Target, a bacterial AAA domain-containing protein: MPPIILTGPPGAGKTTIARLIAPHLPRSVHLHTDDFWHYITAPIPPHLPEAHTQNTAVMNIIATTTHAYTNAGYQVICDGIIGPWFLPTFGPHPLHYIVLTPTEPTTLTRATTRKSPALTDPTPILSLHRQFASLGPLTHHALDTTTLTPAQTTTTILNALTTGTYLLTP

Starting design, a 67-residue minibinder: GYLVFILFTSKDGKEYLFQFAVPVSDGDTEDDILRRVYKRKKELAKMLRAKGVNIKDTKIIMYRVRN

Computed backbone of the complex, before any changes:
Amino acid sequence: MPPIILTGPPGAGKTTIARLIAPHLPRSVHLHTDDFWHYITAPIPPHLPEAHTQNTAVMNIIATTTHAYTNAGYQVICDGIIGPWFLPTFGPHPLHYIVLTPTEPTTLTRATTRKSPALTDPTPILSLHRQFASLGPLTHHALDTTTLTPAQTTTTILNALTTGTYLLTP
Amino acid sequence: GYLVFILFTSKDGKEYLFQFAVPVSDGDTEDDILRRVYKRKKELAKMLRAKGVNIKDTKIIMYRVRN
Repeated sequence: MPPIILTGPPGAGKTTIARLIAPHLPRSVHLHTDDFWHYITAPIPPHLPEAHTQNTAVMNIIATTTHAYTNAGYQVICDGIIGPWFLPTFGPHPLHYIVLTPTEPTTLTRATTRKSPALTDPTPILSLHRQFASLGPLTHHALDTTTLTPAQTTTTILNALTTGTYLLTP
Repeated sequence: GYLVFILFTSKDGKEYLFQFAVPVSDGDTEDDILRRVYKRKKELAKMLRAKGVNIKDTKIIMYRVRN
């Protein structure tokens, strides 16, 4: 069972949708990947350039954990900010790559109005959102949820998993 | 087409990641596509060496994507 990467900019609803799809999958594992930074006792804030080595190490750990669960027969859902530049870290293995894409103004409004200690500065949120705005050859891996409810998004993803709509194969 | 990643690692541990698409045309074989990928790898390696990068390792990962 290829693991599922459910990604997108902050405020795209990744964790909500991961929680909704997980019960419909046999032997599922929901990895809330932001938690992996919480295990670091003195973390470098992830948005800083100085955090690049830390973030690379954490993403390698997430990918290793994902493959360990997959090899144990679990359906893994990786919920997090996992841009295309991290795909080599998860490869060369088949995976579903799904990018939830609300529009930039919608994403900024949700993230800016929440009192989140990590991402209250509009500049970092816009930077992450713009990184997902141009997917190039991965354009059809974007699922636009602007007009979808969480239930409709869940149904769309579950159907796409059966048809391989978002499947990347090496 | 293919989404191609080429990761160069230098002896000092720095990483240089390049990503690009290789479109697939009618009549292209797997060998034709691999030749384009390896040609691009050689060009990128030459550019890095010209900048003083001492390449220790190279990793290529390719994914099939729609054109």

The binder lays three strands against a proline-rich target surface that includes P84, W85, L87 and P88 in a helix, P137 and L138 in a loop, and L168 and T169 in a strand. All structures here are computed, and each verdict reflects a prediction about the interface, with no affinity measured. Substitutions are always in the binder, and the starting design is the first lead.

## Positions 21 and 65

What does A21G+V65Q do? Predicted affinity stays about level, so the lead stands. V65 only grazes the target, whereas Q65 hydrogen-bonds to the backbone of target P137 and rests against H140 and L168. G21 gives up most of alanine's contact with P137, and the binder shifts, with its R66 leaving target H140 for the T163 backbone. Gains and losses may cancel.

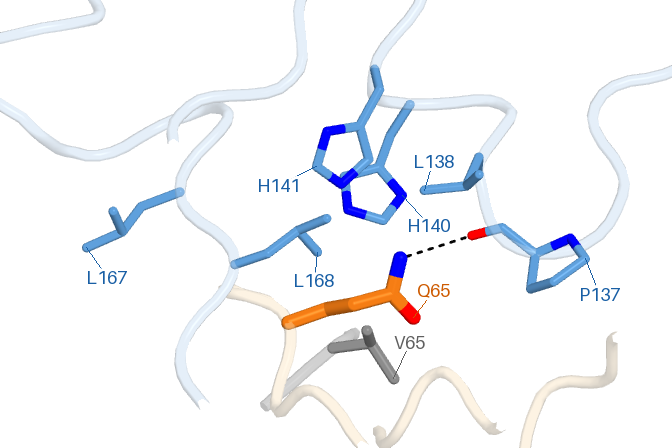
V65Q near target P137, H140 and L168, with the old side chain gray, the new one orange and target residues blue. Here and below, any dashes link polar atoms that lie close in one sampled model; some don't hold up in repeat predictions, and the text doesn't count them.

## Positions 5, 15 and 66

How does F5I+E15T+R66Y fare? It is predicted to bind worse, and no reliable pose emerges. In the lead, F5 covers target P84, L87 and P88, R66 lies against target H140, and E15 is peripheral. Aromatic rings stack well on proline, so losing F5 is one plausible cause.

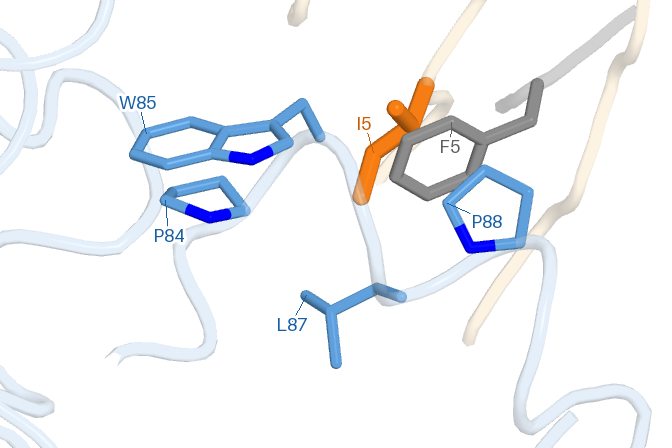
F5I beside target P84, L87 and P88.

## Positions 3 and 63

What about L3I+Y63H? The pair is expected to hurt, and the model cannot place the binder confidently. Isoleucine changes the branching where L3 meets target P137 and L138. Histidine is shorter than Y63, which bonds to the backbone of target L87 and lies along L168, T169 and P170. Either could spoil the fit.

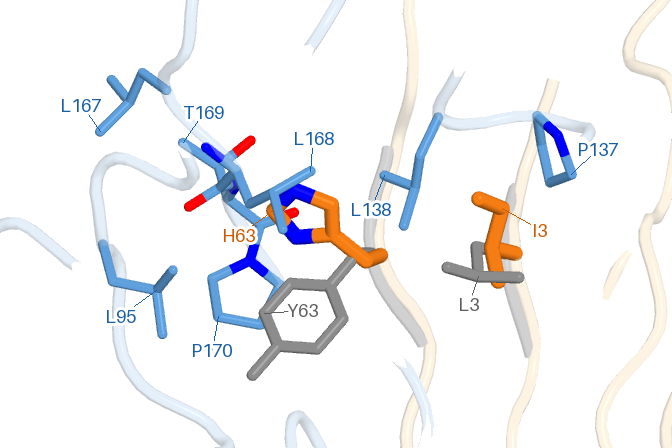
L3I+Y63H laid onto the earlier pose, near target P137, L138 and L168.

## Positions 3, 5 and 63

Where does L3V+F5W+Y63F lead? Predicted affinity falls, with the pose uncertain. All three side chains remain hydrophobic, but valine has less reach toward target P137, tryptophan needs more room by target P88, and phenylalanine lacks tyrosine's hydroxyl. Hydrophobicity alone seems insufficient.

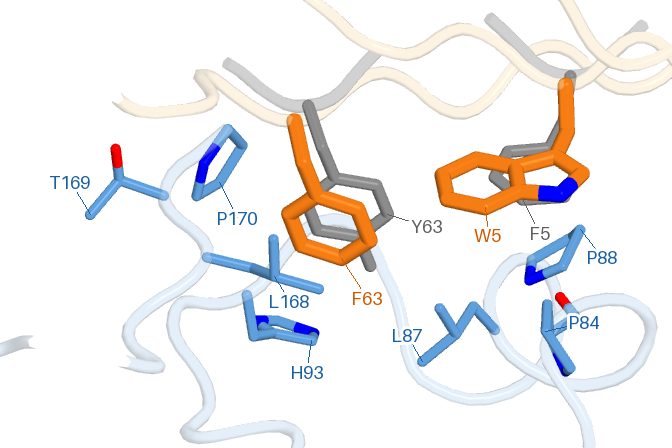
F5W+Y63F near target P84, L87, P88 and L168.

## Positions 5, 21 and 63

What happens with F5M+A21I+Y63V? This variant is predicted to bind worse and has no dependable pose. It removes the aromatic rings on either side of target L87 and adds bulk where the small A21 meets target P137. These effects cannot be separated.

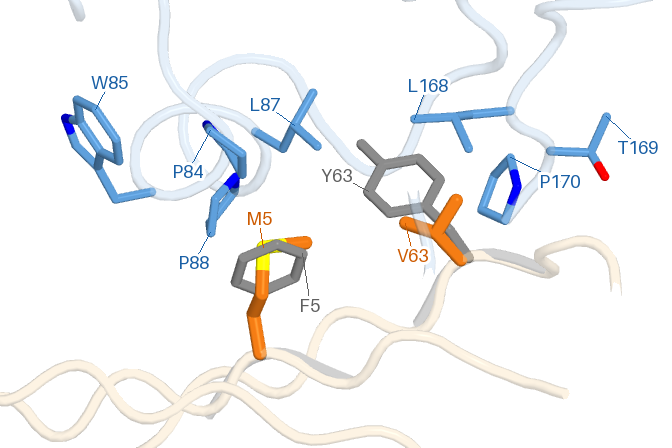
F5M+Y63V laid onto the earlier pose, near target L87, P88 and L168.

## Positions 3, 5 and 62

How does L3H+F5W+M62W compare? It is expected to hurt, again leaving the placement unresolved. Histidine brings polarity where L3 meets the nonpolar target P137 and L138, and tryptophan may crowd the space F5 fills. M62 only brushes target T169 and P170, so has little contact to lose.

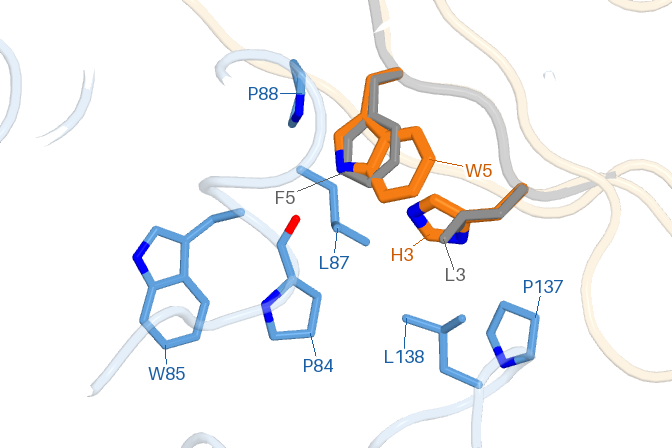
L3H+F5W laid onto the earlier pose, near target P84, P88, P137 and L138.

## Positions 17, 65 and 66

What comes of L17V+V65M+R66S? Predicted affinity drops, and no trustworthy pose is found. Valine shortens the side chain lying on target W85 and P88, serine is unlikely to match arginine's reach to target H140, and methionine lengthens a marginal contact residue. The cause remains open.

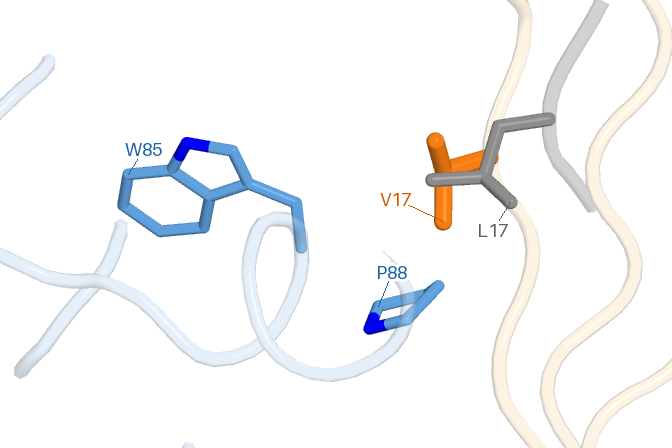
L17V beside target W85 and P88.

## Positions 17, 59 and 62

And L17V+K59R+M62L? Predicted binding is essentially unchanged, and the lead stays. V17 now only skims target W85 and P88, while positions 59 and 62 remain marginal. The binder shifts, losing the bond from Y63 to target L87 but bringing its L7 onto target P88, which may compensate. L17V alone therefore probably does not explain the previous result.

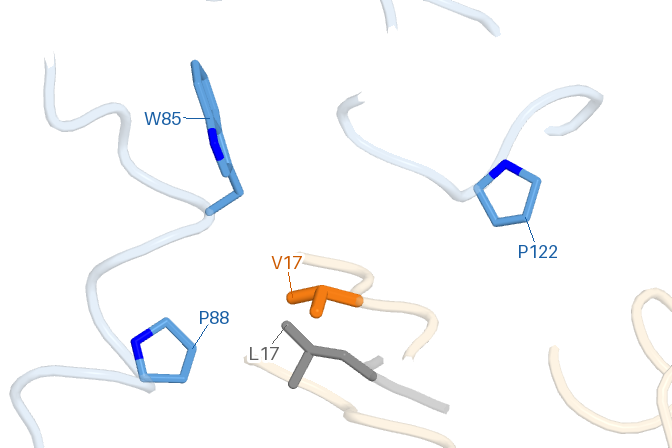
L17V near target W85, P88 and P122.

## Positions 5 and 61

What is the effect of F5V+I61L? The variant is predicted to bind worse, without a convincing pose. F5 and I61 both press on target P88, with I61 extending to G91 and P92. Shrinking one and reshaping the other may leave this patch poorly covered.

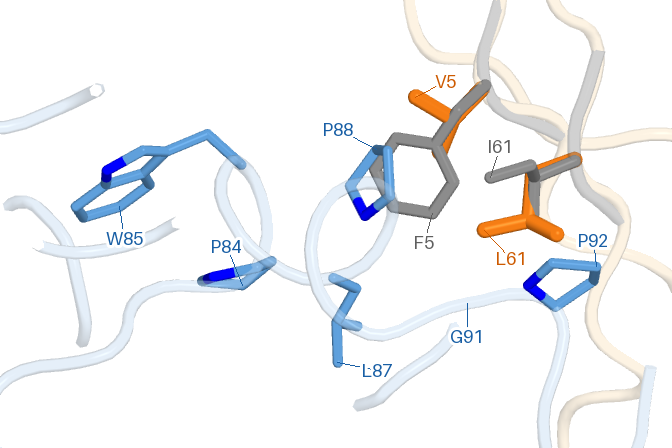
F5V+I61L laid onto the earlier pose, near target P84, P88 and P92.

## Positions 19, 21 and 65

What does Q19M+A21G+V65Q bring? Predicted affinity rises sharply, and this variant becomes the current lead. Q19 hardly reaches target P84 and W85, whereas M19 nestles against P84, I125, P137 and L138. Q65 bonds to target H141 and the P137 backbone, G21 makes only light contact, and binder L3 gains target L168.

Since A21G+V65Q alone made no clear difference, Q19M accounts for the gain in this background. Its flexible, nonpolar chain probably suits the hydrophobic space between the target's helix and loop better than an amide does.

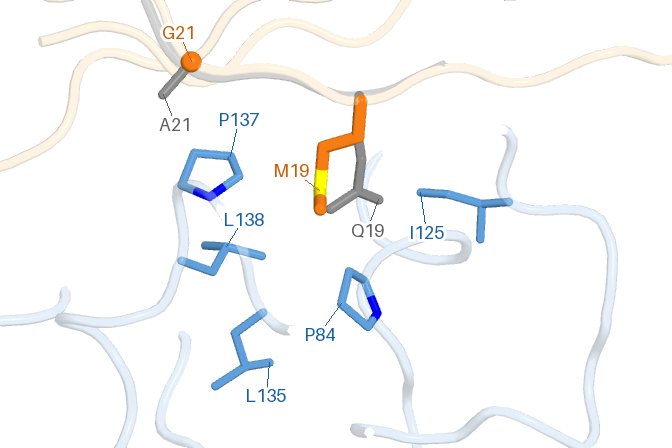
Q19M+A21G near target P84, I125, P137 and L138, with the old binder laid onto the new pose.

## Positions 47 and 63

How does M47E+Y63W fare? It is expected to help and takes over as the current lead. Y63 bonded to the backbones of target L87 and G91; in a shifted pose, W63 instead lies against those residues and keeps L168 and T169. The broader ring may make up for the lost bonds. Position 47, in the binder's helix, has no lasting target contact either way, so Y63W is the likelier contributor, though it is not tested alone.

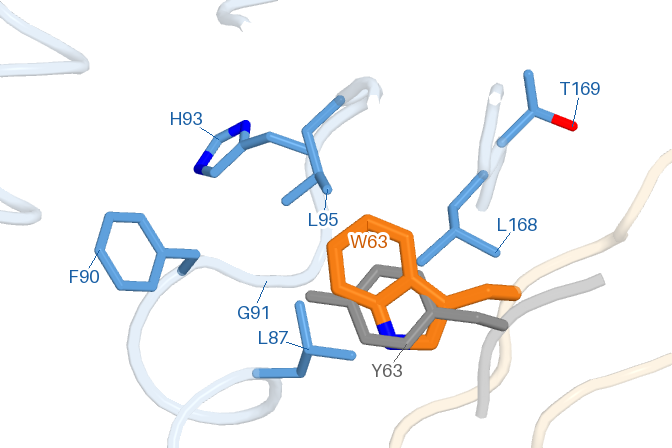
Y63W among target L87, G91, L95 and L168.

## Positions 5, 20 and 65

What about F5M+F20E+Q65R? It is predicted to bind far worse. M5 retains target L87 and P88 but loses P84, and R65 keeps the backbone bond to target P137 but loses the bond to H141. Position 20 stays at the fringe, although a charge replacing phenylalanine could also unsettle the binder's fold.

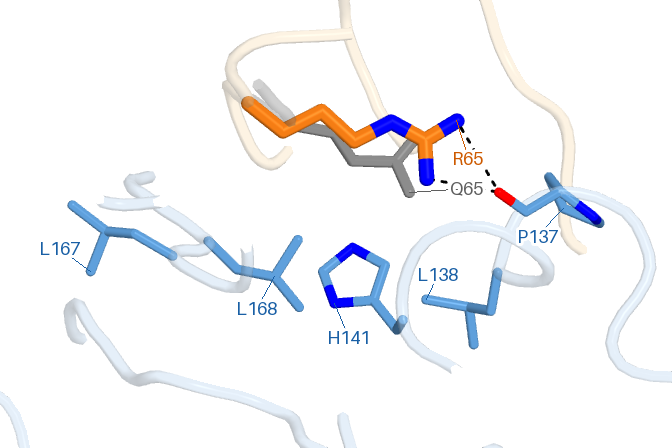
Q65R near target P137, H141 and L168.

## Positions 3, 5 and 51

What follows from L3N+F5L+K51E? Predicted affinity falls steeply, and the pose becomes uncertain. Asparagine puts an amide where L3 meets target P137, L138 and L168, leucine removes the ring over target P84 and P88, and glutamate reverses the charge beside target T120. Any of these could contribute.

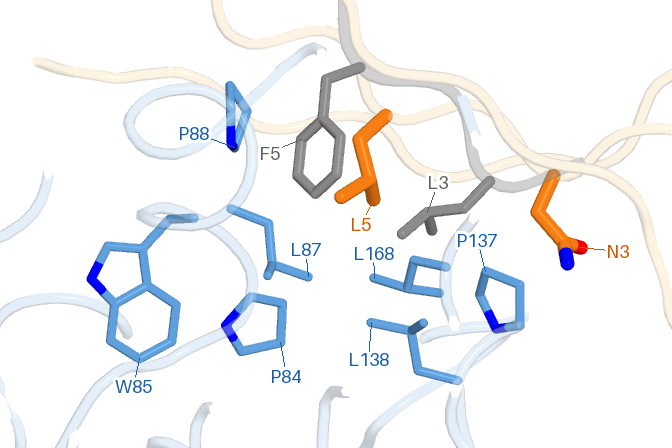
L3N+F5L near target P84, P88, P137 and L168.

## Positions 61 and 65

How does I61S+Q65Y compare? The pair is expected to hurt badly. Serine scarcely reaches target P88, which isoleucine covered. Y65 leans on target P137 but forms neither of glutamine's hydrogen bonds. Binder L3, L17 and M19 also lose contacts, suggesting a wider loosening.

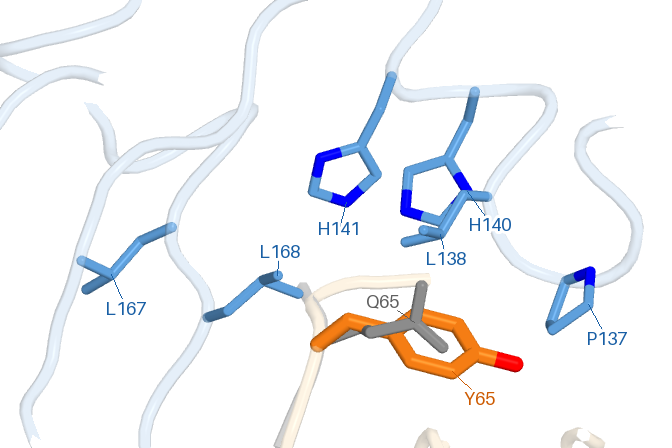
Q65Y near target P137, H141 and L168.

## Positions 18, 19 and 20

What happens with F18Q+M19F+F20Y? This variant is predicted to bind much worse. Q18 loses phenylalanine's contact with target L119, and Y20 remains peripheral. F19 keeps target P84 and P137 but loses W85 and L138, which M19 reaches in the current lead. Binder F5 and L17 lose contacts too, so a rigid ring may fit this space less well than methionine.

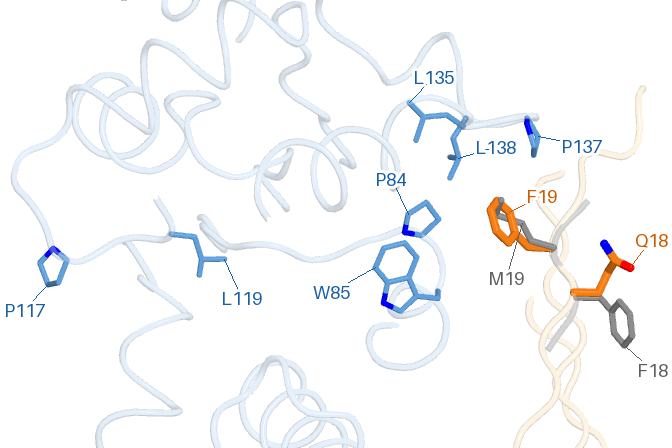
F18Q+M19F near target P84, W85, L119 and P137.

## Positions 2 and 30

What does Y2W+E30K do? Predicted affinity rises, making this the current lead. Y2 has no stable target contact, but the larger W2 reaches target P170, another aromatic ring meeting a proline. That is the visible gain, though the charge reversal at position 30, away from the interface, could also matter.

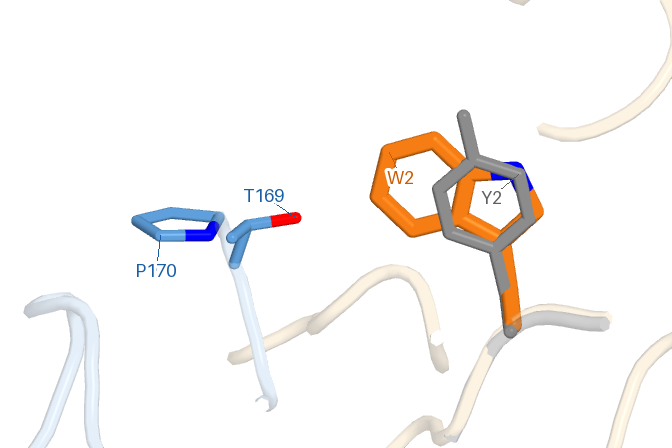
Y2W beside target T169 and P170.

## Positions 2 and 66

What comes of W2K+R66F? It is predicted to bind far worse. K2 loses the contact with target P170. In a shifted pose, F66 keeps arginine's contact with target G164 and adds T165 and a backbone bond to L167. These additions apparently cannot offset the lost tryptophan or the shift.

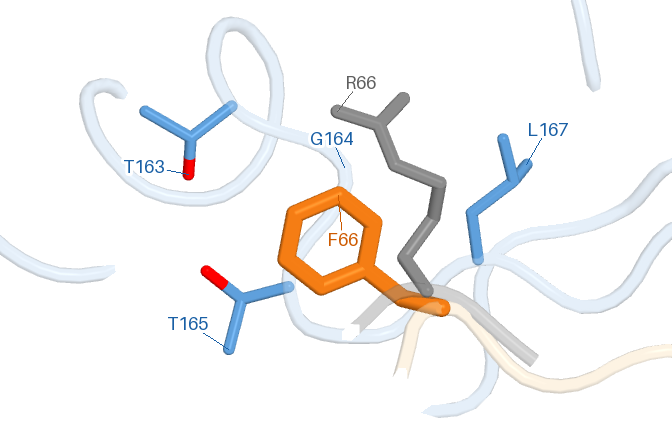
R66F near target G164, T165 and L167.

## What the predictions favor

The best design overall carries Y2W+Q19M+A21G+E30K+M47E+Y63W+V65Q. It has a confidently modelled interface and is predicted to bind far better than the start.

Its sequence: GWLVFILFTSKDGKEYLFMFGVPVSDGDTKDDILRRVYKRKKELAKELRAKGVNIKDTKIIMWRQRN

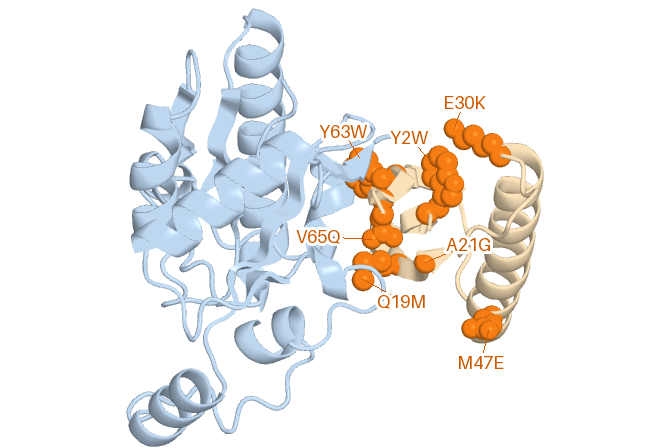
The whole final complex, with the target pale blue, the binder pale orange and side chains that differ from the start as orange spheres.

The predictions favor well-fitted nonpolar side chains over the target's prolines: binder F5, L17 and I61 around target P88, L3 on target P137, L138 and L168, and a flexible M19 between target P84 and P137. Tryptophan suits position 2, beside target P170, and position 63, where in the final model it spans target L87, L95 and L168 and bonds to the H93 backbone.

Polar contacts anchor the binder's third strand. R64 pairs backbone to backbone with target T169, and the Q65 amide suits target H141 and the P137 backbone, although it brings no predicted gain when paired only with A21G.

The predictions argue against replacing L3 or F5, even with other hydrophobic residues. They also disfavor lysine at 2, a ring at 19, serine at 61, smaller side chains at 63, and arginine or tyrosine at 65. Each of these appears only alongside other substitutions, so the individual warnings are inferences.